# Designing a nanobody against an archaeal regulator

The binder covers a mostly helical surface of a putative helix-turn-helix transcriptional regulator from Archaea, where hydrophobic side chains lie among charged ones.

Target: MTSGFLDDKFYEELAEFCKGQANPKRLKILHLLSDGEKTVGEISRMLGIPQANISQHLGYMRRAGVVKARRVGSTVYYSVADSRISEACGLISQVVADRIGITVREKAR

Starting nanobody: DVQLQASGGGSVQAGGSLRLSCVASQNLSIFVIFGWYRQVPGSQRERVALIYDDVTIYAGSVEGRFTISRDNAKNSIYLQMNNLKPEDSAVYYCRASFWKPYWGQGTQVTVSS

All structures and binding outcomes here come from computation rather than experiment. Numbering is sequential along each chain, not an antibody scheme. Each step changes the nanobody and compares it with the reference, the best design so far.

## Step 1

Problem: Are I to T at position 33 and V to L at position 55 expected to enhance or reduce affinity?

Solution: They are expected to reduce it. In CDR1, T33 keeps the target's D35 but loses its L32; in CDR2, L55 keeps the target's M46 but loses R45. Thinner packing may explain the drop.

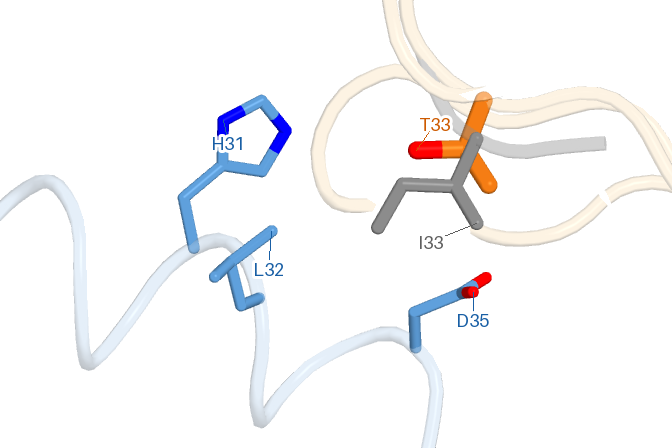
Position 33, I to T, near target H31, L32 and D35, with old side chains gray, new orange and target residues blue. Dashes in these pictures mark polar contacts in a single prediction; some don't hold up in repeat predictions, and the text doesn't count them.

## Step 2

Problem: Do Y to Q at position 52 and I to T at position 57 compromise predicted binding?

Solution: Yes, severely. These CDR2 residues normally cover the target's L32, E42, M46 and L47, but the variant cannot be placed reliably. Smaller, polar side chains probably suit this largely hydrophobic patch poorly.

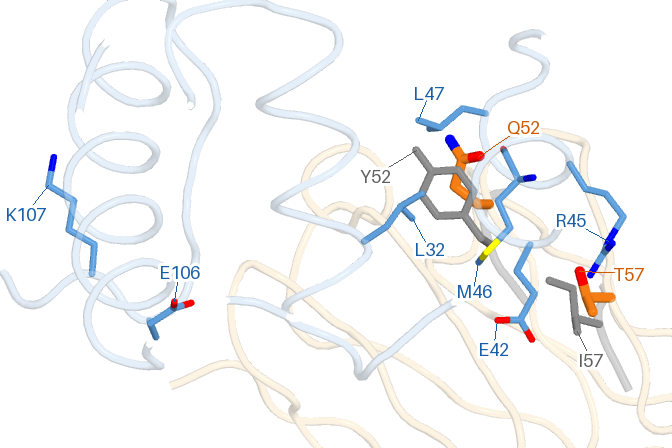
Y52 to Q and I57 to T, near target L32, E42, M46 and L47.

## Step 3

Problem: With S to D at position 97 and F to V at position 98, is predicted binding stronger or weaker?

Solution: Much weaker, with no dependable pose. In the reference's CDR3, S97 hydrogen-bonds to the target's D35, and F98 rests against its H31 and S93. Aspartate may repel D35, while valine offers less surface.

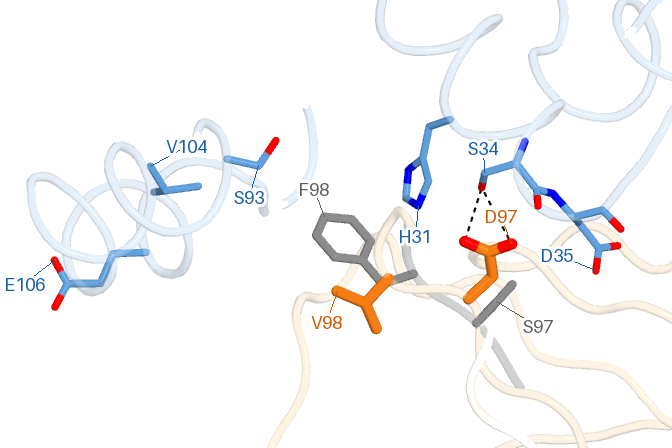
S97 to D and F98 to V, near target H31, D35 and S93.

## Step 4

Problem: Could S to G at position 97 and W to L at position 99 cost the binder some grip?

Solution: Yes, the predicted grip loosens greatly, leaving the placement uncertain. Glycine has no hydroxyl for the target's D35. Leucine probably cannot replace CDR3's tryptophan, which spans target L30, H31, S86, C89 and G90 and hydrogen-bonds to S93.

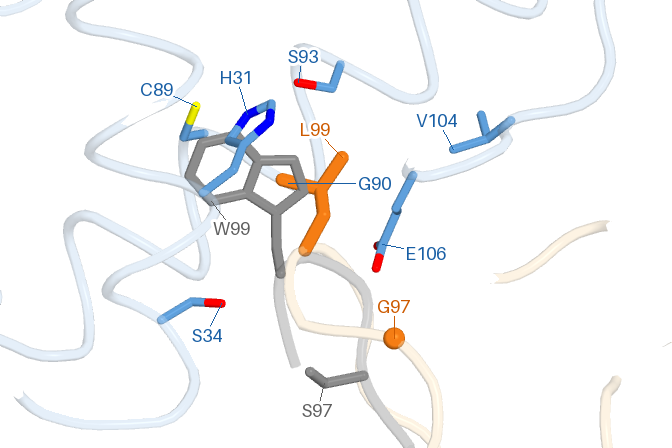
W99 to L and S97 to G, near target H31, C89, G90 and S93.

## Step 5

Problem: Do N to E at position 27 and Y to F at position 52 reduce predicted binding?

Solution: No, they increase it, and this becomes the reference. CDR1's position 27, previously without steady contact, now grazes the target's R105, E106 and K107, possibly through charge attraction. F52 preserves the tyrosine's packing. Binder W99 gains a hydrogen bond to target H31, while binder F98 leaves target S93.

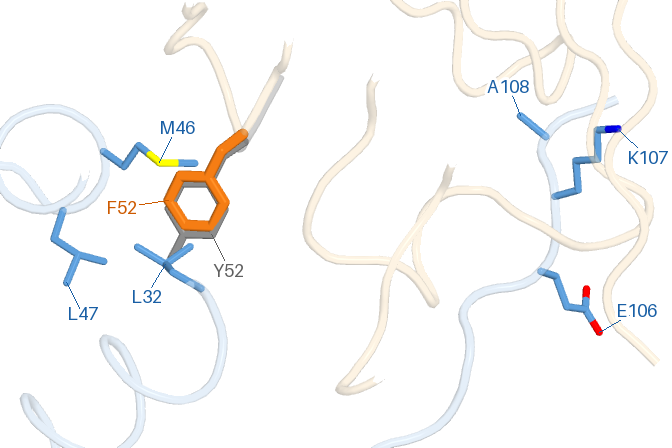
Y52 to F, near target L32, M46 and L47.

## Step 6

Problem: Are F to Y at position 52 and F to H at position 98 expected to enhance or reduce affinity?

Solution: They are expected to enhance it, and both carry forward. The restored Y52 covers the same target residues. H98 replaces packing against the target's H31 with a hydrogen bond, a plausible but unisolated source of the gain.

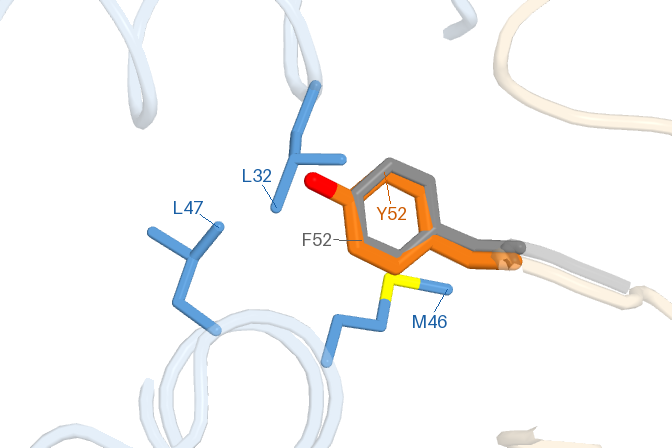
F52 to Y, near target L32, M46 and L47.

## Step 7

Problem: Do S to T at position 97 and K to R at position 100 compromise predicted binding?

Solution: No, it is essentially intact, and the reference stays. In CDR3, threonine retains a hydroxyl bonded to the target's D35 and adds packing on S34. Arginine, like lysine, only brushes target S34.

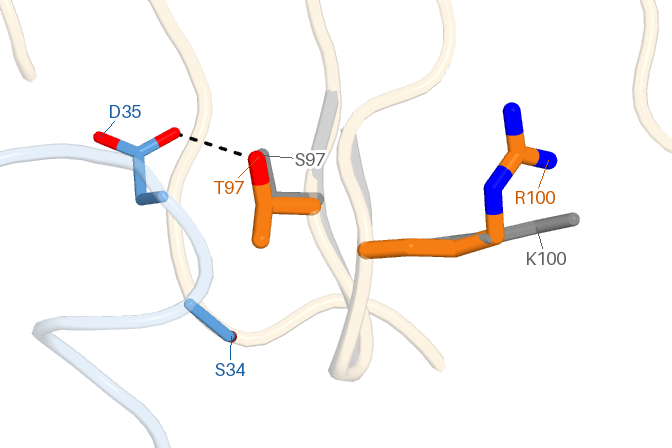
S97 to T and K100 to R, near target S34 and D35.

## Step 8

Problem: With Y to F at position 52 and V to Y at position 55, is predicted binding stronger or weaker?

Solution: Weaker. Y55 adds a hydrogen bond to the target's R45, and CDR3 gains contacts with target S86 and E87. However, F52 loses target L47 and binder I57 loses target M46. Since F52 packs fully in step 5, the bulky Y55 may be disturbing its neighbours.

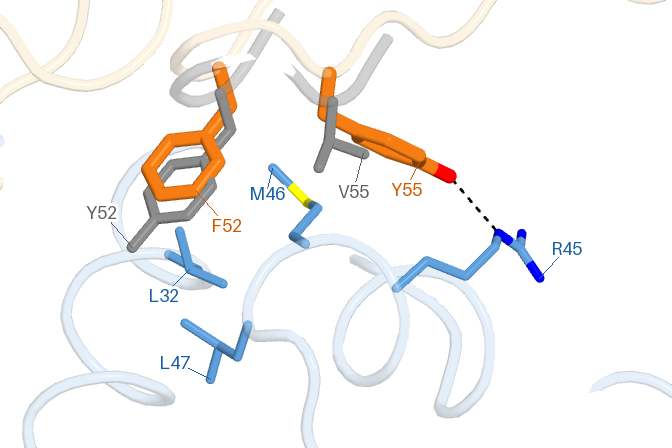
Y52 to F and V55 to Y, near target R45, M46 and L47.

## Step 9

Problem: Could V to P at position 32 and Y to Q at position 102 cost the binder some grip?

Solution: No, the predicted grip is about the same, so the reference stays. CDR1's proline, also compact and nonpolar, meets the target's H31 as valine does. CDR3's position 102 makes no steady contact either way.

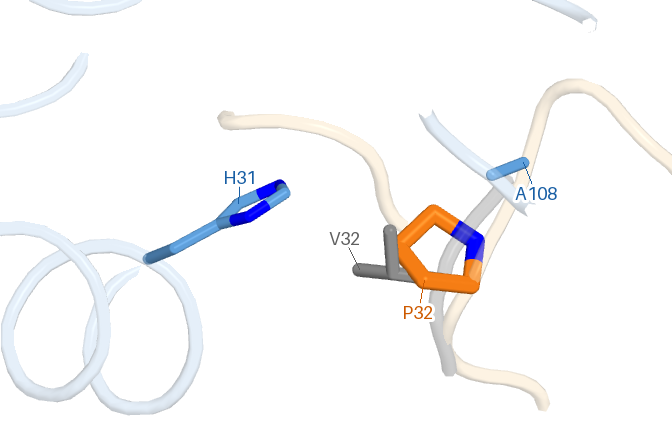
V32 to P, near target H31.

## Step 10

Problem: Do I to T at position 33 and L to F at position 50 reduce predicted binding?

Solution: Yes, sharply. T33 again loses the target's L32, and now hydrogen-bonds to target D35, while binder S97 loses its own bond there. In CDR2, F50 reaches beyond target M46 to D35 and K38, possibly crowding this polar site.

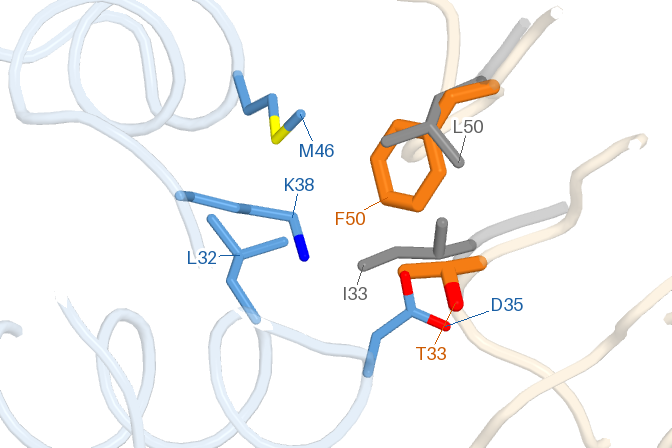
L50 to F and I33 to T, near target L32, D35, K38 and M46.

## Step 11

Problem: Are I to D at position 57 and W to M at position 99 expected to enhance or reduce affinity?

Solution: They are expected to reduce it greatly, and no trustworthy pose emerges. Aspartate puts negative charge where isoleucine meets the target's E42 and M46. Methionine lacks tryptophan's broad ring and its donor to target S93. Either could be responsible.

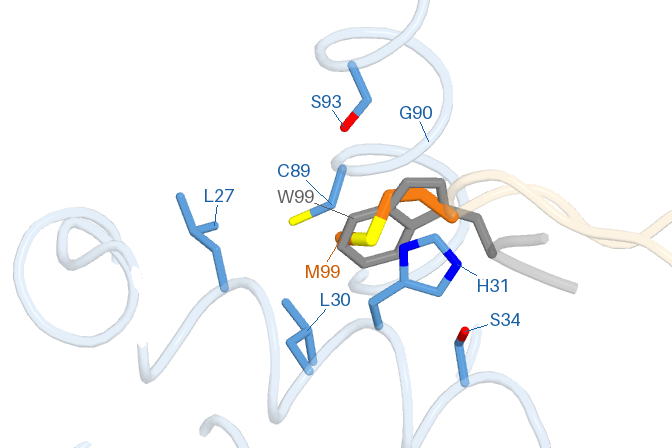
W99 to M, near target L30, H31, C89, G90 and S93.

## Step 12

Problem: Do Q to L at position 26 and L to I at position 50 compromise predicted binding?

Solution: No, it is about level, and neither is kept. Isoleucine, similar in size to leucine, still lies against the target's M46. CDR1's position 26 goes from no steady contact to skimming target R105.

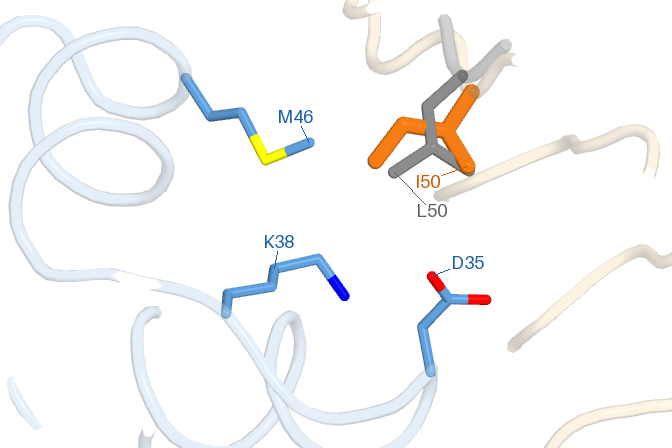
L50 to I, near target D35, K38 and M46.

## Step 13

Problem: With S to V at position 97 and Y to F at position 102, is predicted binding stronger or weaker?

Solution: Much weaker. V97 sits against the target's S34 and D35 as threonine does in step 7, but cannot hydrogen-bond. Position 102 still has no steady contact, so the missing hydroxyl at 97 is the likelier cause.

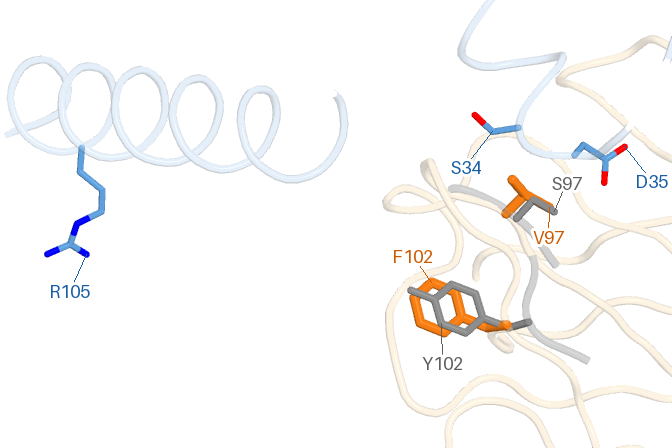
S97 to V and Y102 to F, near target S34, D35 and R105.

## Step 14

Problem: Could I to S at position 30 and S to T at position 97 cost the binder some grip?

Solution: No, the predicted grip holds, and the reference stays. T97 again preserves the bond to the target's D35. CDR1's smaller S30 nearly loses contact with target V104, suggesting that this loop contact matters little.

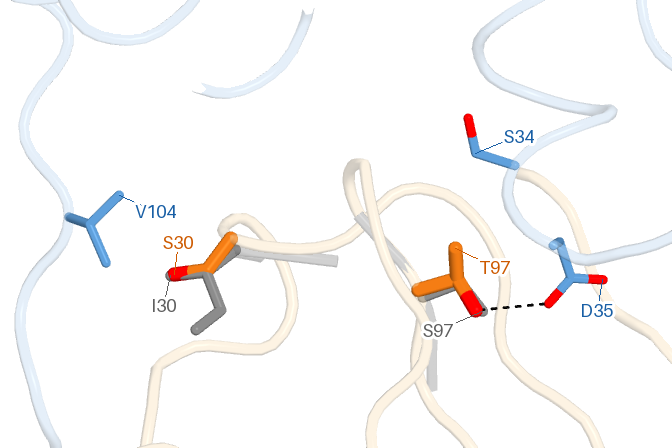
S97 to T and I30 to S, near target S34, D35 and V104.

## Step 15

Problem: Do I to L at position 57 and R to K at position 95 reduce predicted binding?

Solution: No, they increase it, giving a new reference. L57 keeps the target's E42 and M46 and also reaches R45. In CDR3, K95 retains arginine's salt bridge and hydrogen bond to target D35 and its backbone. The wider packing may help, though neither change is tested alone.

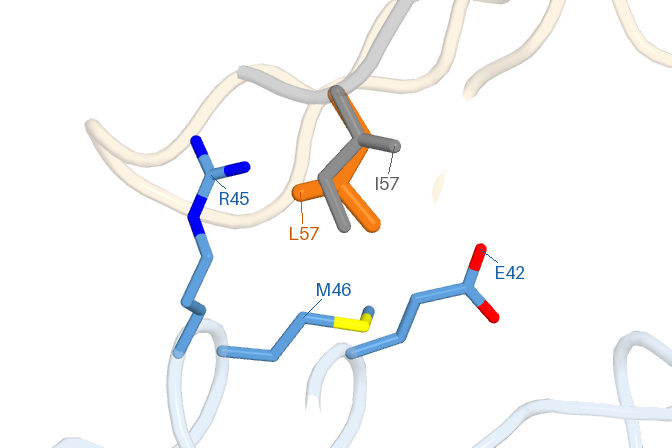
I57 to L, near target E42, R45 and M46.

## Step 16

Problem: Are D to E at position 54 and W to Y at position 99 expected to enhance or reduce affinity?

Solution: They are expected to reduce it greatly. CDR2's position 54 makes no steady contact before or after. Y99 loses the target's L30 and S93, and binder V32, Y52 and S97 also shed interactions. Even another aromatic ring seems a poor substitute for tryptophan.

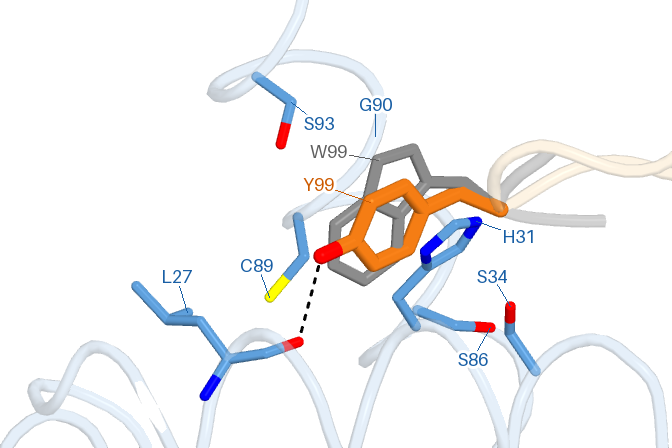
W99 to Y, near target H31, S86, C89, G90 and S93.

## Step 17

Problem: Do L to W at position 57 and W to T at position 99 compromise predicted binding?

Solution: Yes, severely. The pose shifts: T99 touches only the target's E87, W57 loses target E42, and binder Y52 leaves target M46 and L47. New contacts elsewhere apparently cannot make up for tryptophan's loss at 99.

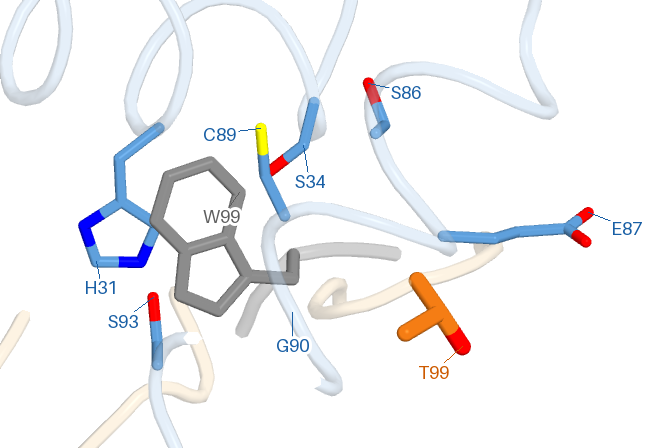
W99 to T, near target H31, S86, E87 and S93.

## What this target wants

The best design comes from step 15 and carries E27, L57, K95 and H98. Its modelled interface is confident, and it is predicted to bind far better than the start.

Final nanobody: DVQLQASGGGSVQAGGSLRLSCVASQELSIFVIFGWYRQVPGSQRERVALIYDDVTLYAGSVEGRFTISRDNAKNSIYLQMNNLKPEDSAVYYCKASHWKPYWGQGTQVTVSS

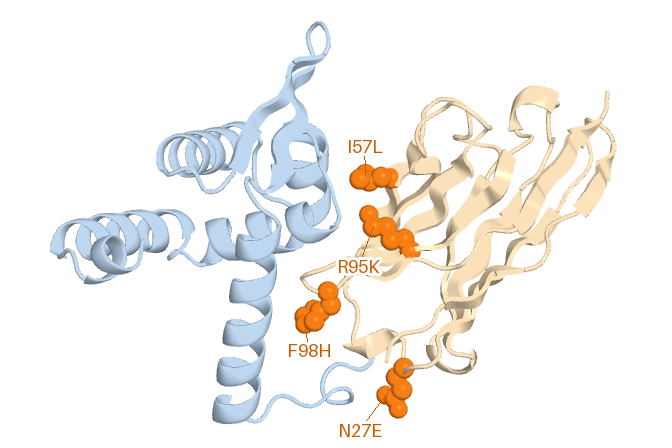
The final complex, with the target pale blue, the binder pale orange and side chains differing from the start as orange spheres.

Because changes come in pairs, single-position preferences are inferences. The predictions favor tryptophan at binder position 99, spanning the target's L30, H31 and the helix from S86 to S93. Beside it, histidine at 98 offers target H31 a hydrogen bond.

Around the target's D35, they favor a positive charge at binder position 95 and a small hydroxyl side chain, serine or threonine, at 97. Over the target's L32, M46 and L47, they favor hydrophobic cover: isoleucine at 33, leucine or isoleucine at 50, an aromatic ring at 52, valine at 55 and leucine at 57.

They argue against replacing the binder's W99, removing the hydroxyl at 97, putting acids opposite target D35 or E42, making the hydrophobic cover polar, and adding bulky rings at binder positions 50, 55 or 57.